Target, an adenine methyltransferase: MNTSFERAKNSTDEWYTPRYIIDALGEFDTDPCSPMVPPFKTANTMYNKENDGLVQEWVGRVWLNPPYSRPLINKFIERMVKHNNGIALVFNRLDSKLFQEQLLDKATSMLIMKGRIKFLRDSGEQGGSAGCGSVLFAFGEENDLSLMASGIEGKYIQLK

Starting nanobody, numbered sequentially along the chain: QVQLQESGGGLVQAGGSLRLSCVASGRIDSGWAMVWFRQAPGKERKFVAAIYQEITNAAESVKGRFTISRDNAKNTVHLQMNSLKPEDTAVYYCHSFKAATRPTYWGKGTQVTVSS

Folding the sequences together gives this model.
Amino acid sequence: MNTSFERAKNSTDEWYTPRYIIDALGEFDTDPCSPMVPPFKTANTMYNKENDGLVQEWVGRVWLNPPYSRPLINKFIERMVKHNNGIALVFNRLDSKLFQEQLLDKATSMLIMKGRIKFLRDSGEQGGSAGCGSVLFAFGEENDLSLMASGIEGKYIQLK
Amino acid sequence: QVQLQESGGGLVQAGGSLRLSCVASGRIDSGWAMVWFRQAPGKERKFVAAIYQEITNAAESVKGRFTISRDNAKNTVHLQMNSLKPEDTAVYYCHSFKAATRPTYWGKGTQVTVSS
């Protein structure tokens, strides 16, 4: 029996997005929170913790899979809200102040994903499932349309 | 290759209704999103409504007044426009894309004019 699923989600700040999610959502221009050694390209320009994506220019459509360490997750989400052109992948934590005030109140739409995502490990191999469900938040019209038409299993909800 | 042709525009008095149609040629199935945009003179294009399979979405300014629907048998999407206001005056464009694909397709537009 593998009991490490929940422990693994916080052992590093690098959980890799499965390719099918990026493929379903279209091309992104900026990924400010790339892993140090990404298993595939998520965006045209990718920053990691050595570059500090918060001080870089965010161009065009942003893919955001933020680190879950505080205060970093707050800063990245707040930056996405101001940028207002992208898609954020976050764990479903409806009771948090960040989730309510920055995501639910500010995003254009959301997709509550059905089931749990199996994230990739550093090797590109499929890892264990996340300890909780995942939600995609779209900011801006283009990203809302991409999310709506993505074909990703889940419940699409228009927020604005 | 897909071609889109809008129809059903025209002149209507405020409070009236129009039904726009967009007929797609080429190979379009339920995996394609169909979108209506509109552009008033001197303004940027604005989103109106979208349909993907059974999922629909509409701009806040038209919710409750405009309804998008799809007839897959005829390769046609419709925009039922009720309670029209002068501010709805614009060229209405049909737009189509398949999820995660480029390129996308645009129709040539149909004029809607709402007189007070």

The site centered on a helical stretch of the target from Glu141 to Ala149, flanked by strand residues Tyr156 and Gln158 and by Asp23 to Glu27 and Arg61. The binder's CDR2 lay against target Met148 and the strand, its CDR3 reached Leu145, Ala149, Ser150 and Ala24, and its framework met Glu141. All structures and effects described here are predictions from a structural model and have not been verified by experiment. The starting nanobody served as the first baseline.

## Mutant 1

Changing Tyr52 to Phe and Ala100 to Val was predicted to cause a large loss in complex formation. Tyr52 in CDR2 had rested on target Met148 and Ala149, and Ala100 in CDR3 on target Ala24. The mutant could not be placed reliably, so the effects of removing a hydroxyl and adding a branched side chain could not be separated.

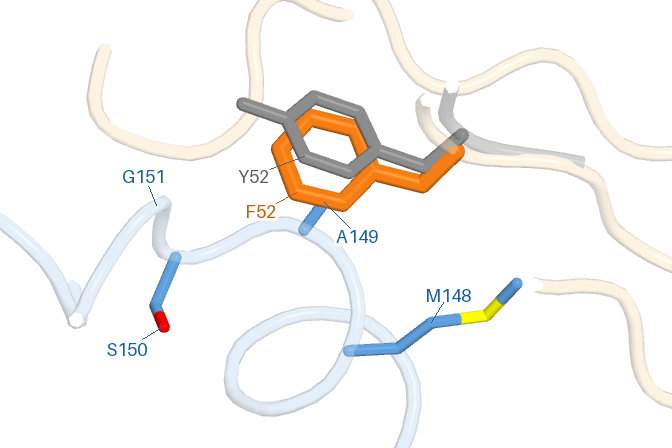
Tyr52 to Phe overlaid on the baseline pose near Met148 and Ala149, with the old side chain gray, the new one orange and target residues blue. Here and below, any dashes link polar atoms that lie close in one sampled model; the description keeps to bonds found in a majority of the models.

## Mutant 2

Tyr52 to Leu, Ile55 to Val and Phe97 to Trp together gave a large predicted regression from the baseline. The original residues had covered a nonpolar patch formed by target Leu145, Met148, Ala149 and Tyr156. No dependable complex emerged, possibly because two side chains shrank while the third grew, spoiling the fit.

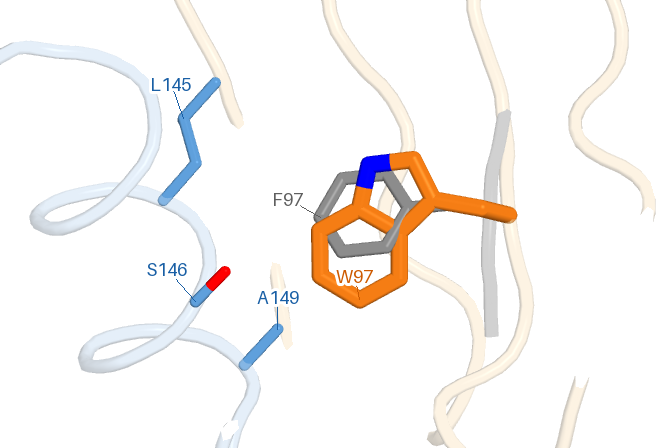
Phe97 to Trp overlaid on the baseline pose near target Leu145, Ser146 and Ala149.

## Mutant 3

Modeling suggested that, with Ala50 to Val and Tyr52 to Phe, the binder lost much of its affinity. Both CDR2 residues had contacted target Met148. Valine may have crowded that methionine, but the mutant's placement was too uncertain to tell.

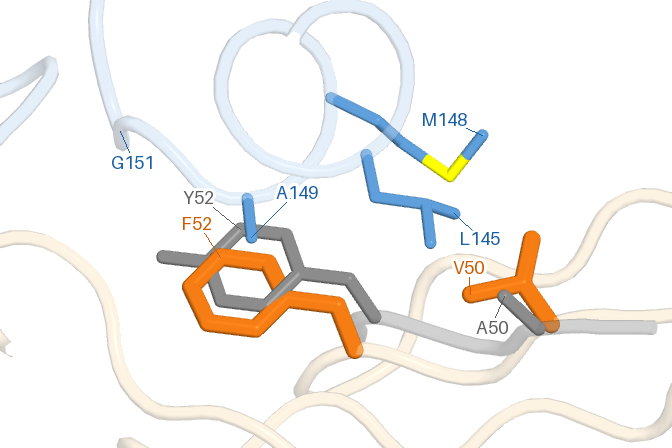
Ala50 to Val and Tyr52 to Phe near target Leu145, Met148 and Ala149.

## Mutant 4

Ile55 to Leu with Asn57 to Lys produced what was predicted to be a better binder. Leu55 kept the nonpolar contacts with target Met148 and Tyr156. Lys57 gave up asparagine's hydrogen bonds to target Asp144, Tyr156 and Gln158, but formed a salt bridge with Asp144 while lying along Met148 and Gln158. The charge pairing may have outweighed those losses, along with the loss of Ala50's contact with Met148 and Ala58's backbone hydrogen bond to Gln158. This mutant became the baseline.

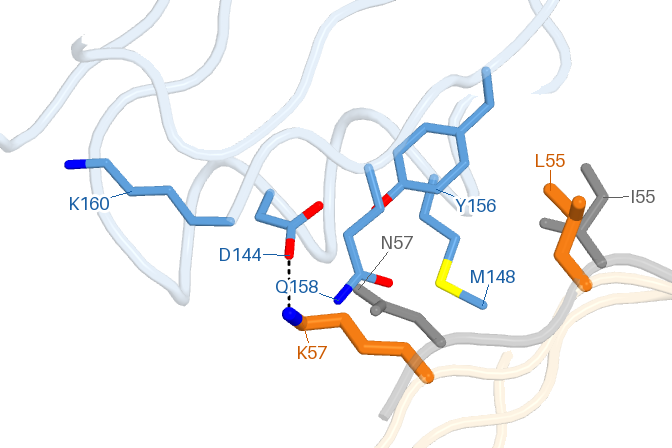
Asn57 to Lys and Ile55 to Leu near target Asp144, Met148, Tyr156 and Gln158.

## Mutant 5

When Tyr52 to Phe, Ala58 to Tyr and Phe97 to Tyr were introduced, binding was predicted to weaken. Phe52 preserved the contacts with target Met148 and Ala149, Tyr58 found no lasting partner, and Tyr97 added a hydrogen bond to the backbone of target Leu145. Binder Arg102 lost contact with target Glu27, but the contacts offered no clear explanation for the decline.

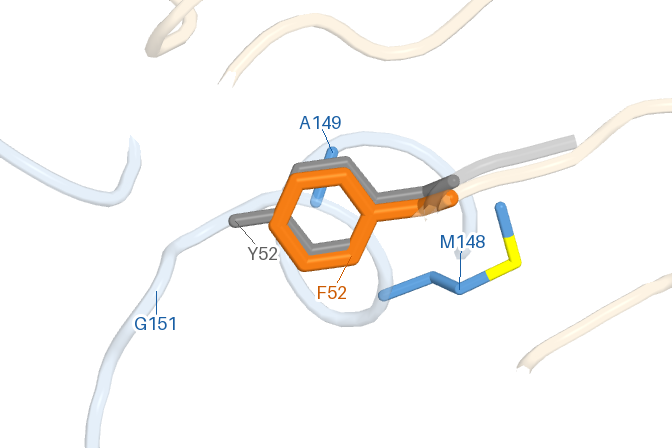
Tyr52 to Phe near target Met148, Ala149 and Gly151.

## Mutant 6

Relative to the baseline, Phe97 to Tyr, Lys98 to His and Ala100 to Pro strengthened the predicted association. Tyr97 stayed on target Leu145 and traded its Ala149 contact for Ser146, to which it formed a hydrogen bond. Pro100 settled against target Ala24, whereas the alanine had only grazed Asp23, and position 98 remained out of contact.

Binder Ala99 gained contacts with Ser146 and Ala149, and Ala50 regained Met148, although Arg102 lost Glu27. Proline's rigidity may have helped seat CDR3, but no single change could be credited. All three were carried into the new baseline.

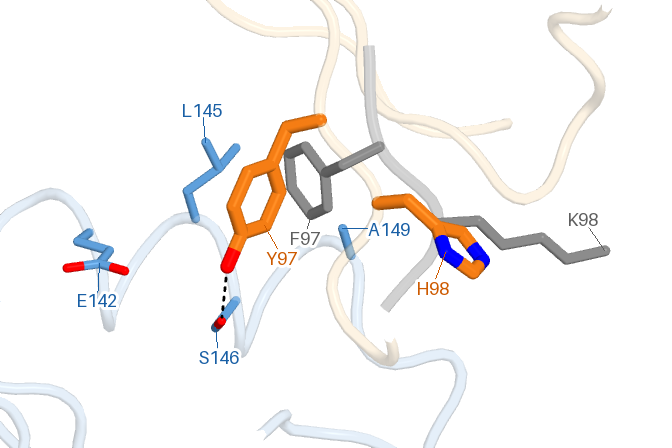
Phe97 to Tyr and Lys98 to His near target Glu142, Leu145, Ser146 and Ala149.

## Mutant 7

The computed consequence of Lys57 to Arg and Tyr97 to Lys was a large loss in complex formation. Arg57 kept the salt bridge with target Asp144 and reached the backbone of Lys160, but left Met148. Lys97 only brushed target Ser146, and binder Ala50 and Ala99 lost their contacts. A flexible, charged chain was probably a poor substitute for an aromatic ring over target Leu145.

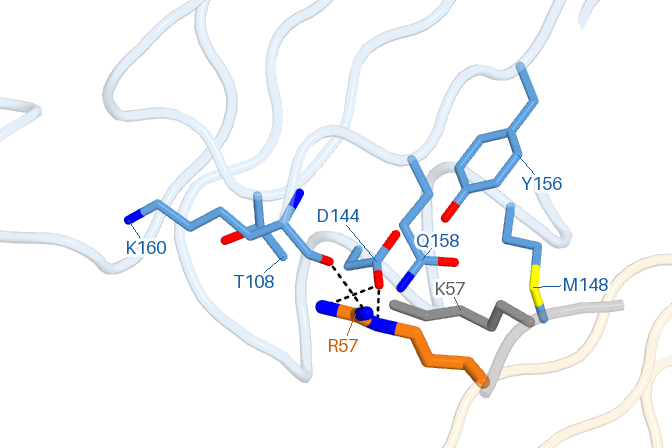
Lys57 to Arg near target Asp144, Met148, Gln158 and Lys160.

## Mutant 8

Leu55 to Glu with Ala99 to His was a severe regression from the baseline in the model. No reliable binding position was found. A carboxylate would be expected to suit target Met148 and Tyr156 poorly, and histidine may have been too bulky for alanine's place against target Ser146 and Ala149.

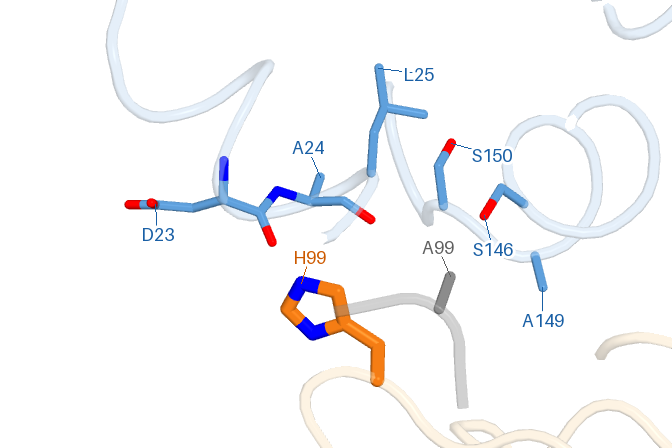
Ala99 to His overlaid on the baseline pose near target Ala24, Ser146 and Ala149.

## Mutant 9

Modeling indicated that Tyr52 to Phe, Thr56 to Gly and Lys57 to Arg sharply reduced affinity. Contacts at positions 52 and 56 were unchanged, while Arg57 retained the salt bridge and added contacts with target Tyr156 and the Lys160 backbone. In CDR3, Tyr97 gained target Ala149 but lost its hydrogen bond to Ser146, and Ala99 lost both partners. Ala99 had also detached in the earlier Arg57 mutant, suggesting that arginine might shift the binder's seating.

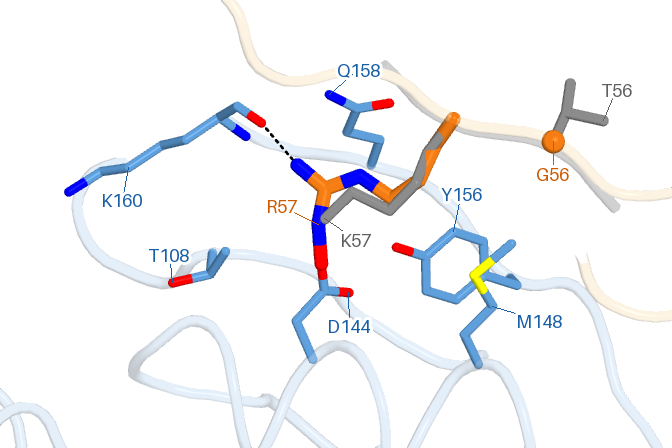
Lys57 to Arg and Thr56 to Gly near target Asp144, Met148, Tyr156 and Lys160.

## Mutant 10

Tyr52 to Leu with Thr56 to Trp yielded a much worse predicted binder, with no well-defined complex. Leucine removed the ring that had lain over target Met148 and Ala149, and tryptophan added bulk where threonine had scarcely reached Met148. Either could have disturbed CDR2.

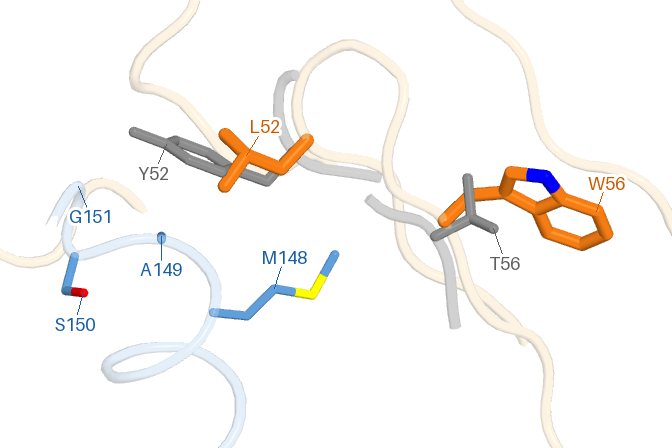
Tyr52 to Leu and Thr56 to Trp near target Met148, Ala149 and Ser150.

## Mutant 11

With Leu55 to Asp and Ala99 to Ser introduced, binding was expected to weaken greatly. Asp55 left target Tyr156 and hardly reached Met148, while Ser99 held neither Ser146 nor Ala149. Binder Tyr97 gained target Ala149 and Pro100 gained Leu25 and Gly26, but Arg102 lost its Gly26 contact and its hydrogen bond to the Glu27 backbone. Both polar replacements appeared to sacrifice close nonpolar contact.

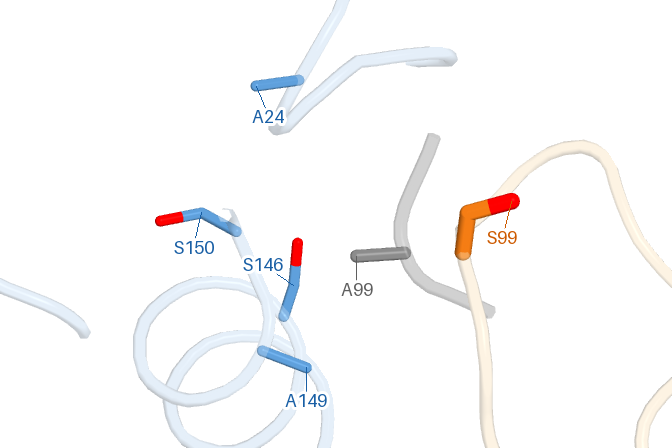
Ala99 to Ser near target Ala24, Ser146, Ala149 and Ser150.

## Mutant 12

Compared with the baseline, Ile51 to Leu and Leu55 to Ile weakened the modeled association. Position 51 remained marginal to target Met148, and Ile55 still met Met148 and Tyr156. Binder Arg102 gained contact with target Glu27, while Tyr97 lost its hydrogen bond to Ser146. Altered branching may have moved the binder subtly, but the local contacts did not explain the result.

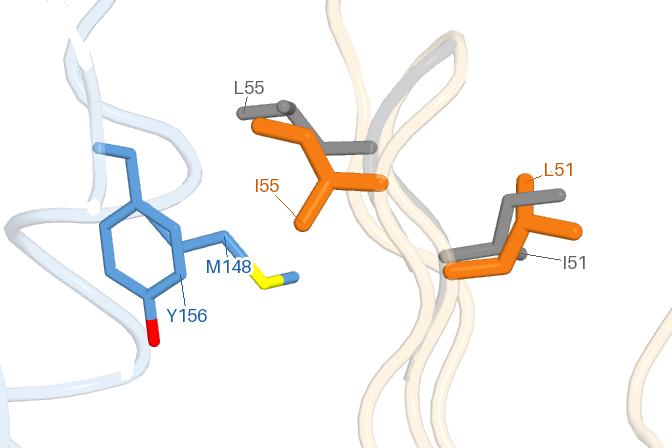
Leu55 to Ile and Ile51 to Leu near target Met148 and Tyr156.

## Mutant 13

For Ala33 to Tyr and Leu55 to His, the predicted consequence was a large loss in complex formation. Ala33 in CDR1 had sat just within reach of target Leu145 and Ala149, perhaps leaving no room for a ring. Histidine also brought polarity to the contact with target Met148 and Tyr156. The model could not settle on a complex.

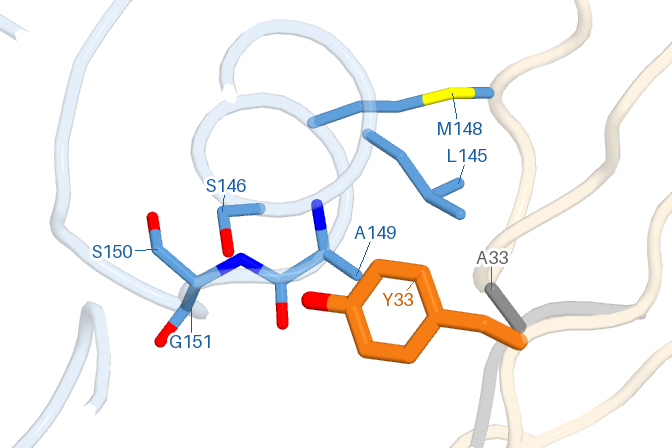
Ala33 to Tyr overlaid on the baseline pose near target Leu145, Met148 and Ala149.

## Mutant 14

Leu55 to Gly, Ala99 to Thr and Arg102 to Tyr amounted to a major predicted regression, without a credible placement. Arg102 had contacted target Gly26, hydrogen-bonded to the Glu27 backbone and formed a salt bridge with Glu142, despite lying near the like-charged Arg61. Tyrosine could not supply that salt bridge, glycine removed the side chain covering target Met148, and threonine enlarged position 99.

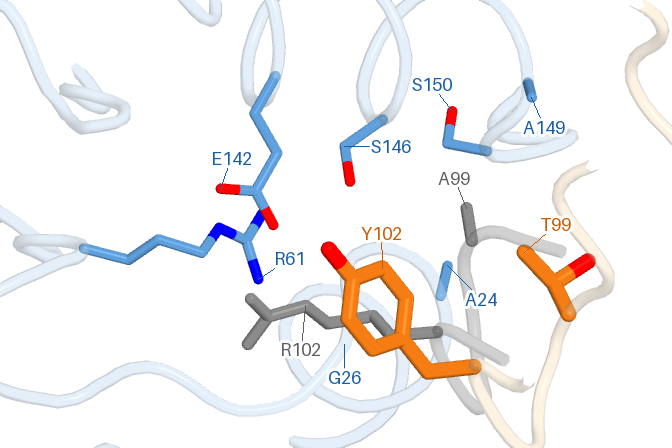
Arg102 to Tyr and Ala99 to Thr overlaid on the baseline pose near target Gly26, Arg61, Glu142 and Ser146.

## Mutant 15

According to the model, the binder lost much of its affinity upon changing Tyr52 to Asp and Leu55 to Gln. No trustworthy complex was obtained. Both changes put polar groups against target Met148 and its neighbors Ala149 and Tyr156, where shedding water would probably bring little return.

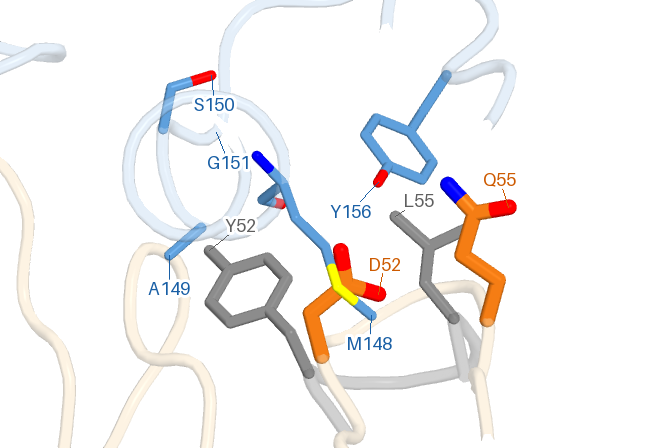
Tyr52 to Asp and Leu55 to Gln near target Met148, Ala149 and Tyr156.

## Mutant 16

Tyr52 to Phe with Pro103 to Arg gave a much better predicted binder. Phe52 kept target Met148 and Ala149, and position 103 made no lasting contact before or after. Framework Phe37 gained contact with target Glu141, and binder Tyr97 moved its hydrogen bond from Ser146 to Glu142.

Replacing the proline may have let CDR3 adjust. However, neither change was tested alone, and Phe52 had appeared in several poorer mutants, so its value may depend on context. Both changes were kept in the baseline.

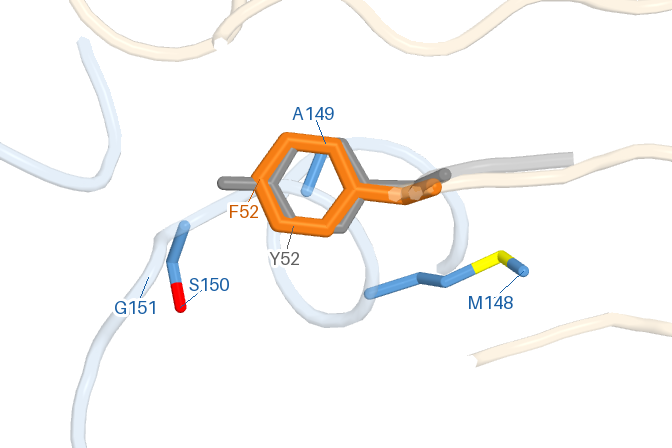
Tyr52 to Phe near target Met148, Ala149, Ser150 and Gly151.

## Mutant 17

Introducing Ala99 to Val, Pro100 to Met and Arg102 to Ser was predicted to weaken binding severely, and the mutant's position was unresolved. Serine could not replace arginine's salt bridge with target Glu142, and valine added bulk against Ser146 and Ala149. Pro100 had by then only skimmed target Asp23, Ala24 and Gly26, but may have maintained the loop's shape.

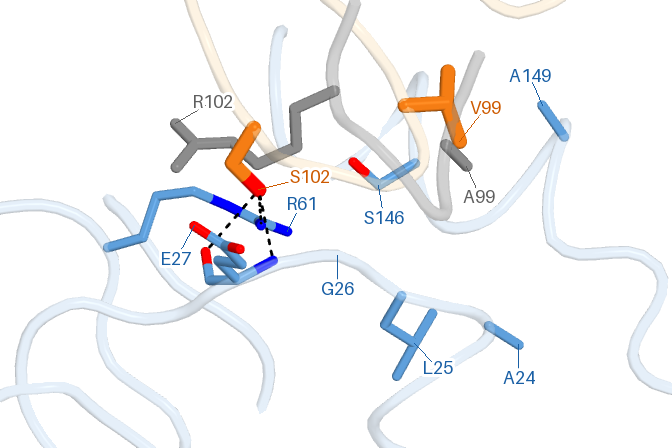
Arg102 to Ser and Ala99 to Val near target Gly26, Glu27, Arg61 and Ser146.

## Mutant 18

Relative to the baseline, Tyr97 to His and Pro100 to Asp greatly weakened the computed association, leaving no reliable complex. Histidine may have been too short to cover target Leu145 while bonding to Glu142. Aspartate would have loosened the loop and placed a negative charge near target Asp23.

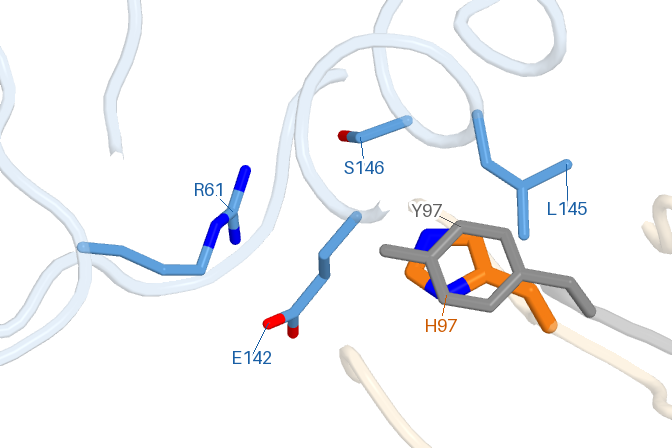
Tyr97 to His near target Glu142, Leu145 and Ser146.

## Overall best design

Mutant 16 was the best design, predicted to bind far better than the starting nanobody through a confidently modeled interface. It carried Phe52, Leu55, Lys57, Tyr97, His98, Pro100 and Arg103.

Final sequence: QVQLQESGGGLVQAGGSLRLSCVASGRIDSGWAMVWFRQAPGKERKFVAAIFQELTKAAESVKGRFTISRDNAKNTVHLQMNSLKPEDTAVYYCHSYHAPTRRTYWGKGTQVTVSS

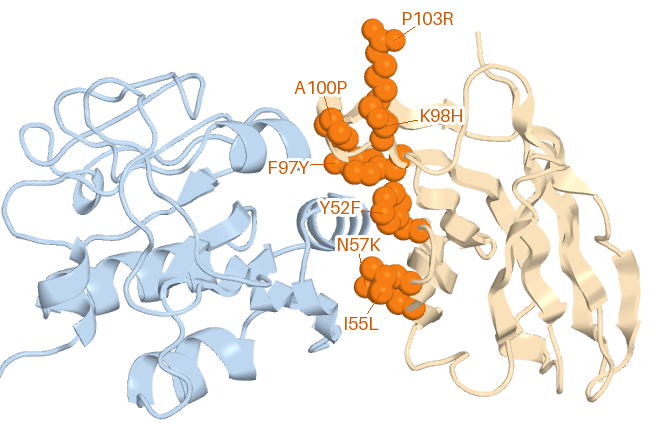
The whole final complex, with the target pale blue, the binder pale orange and side chains differing from the start shown as orange spheres.

## What the target favored

The predictions favored nonpolar cover for the target's helical patch. Binder Ala50, an aromatic ring at 52 and Leu55 surrounded Met148, extending to Ala149 and Tyr156, while Val35 and Tyr97 covered Leu145. A small Ala99 fitted against Ser146 and Ala149, and framework Phe37 met Glu141. They also favored complementary partners for the target's acidic residues: Lys57 for Asp144, and Arg102 and the Tyr97 hydroxyl for Glu142. Pro100 and Arg103 accompanied gains and may have acted through loop shape.

The predictions disfavored mutants with nonaromatic residues at 52, polar or smaller residues at 55, Arg at 57, or Lys, His or Trp at 97. The same held for added bulk at 33, 50 or 56 and for replacement of Ala99, Pro100 or Arg102. Because every mutant combined changes, these preferences remain inferences from recurring or shared effects.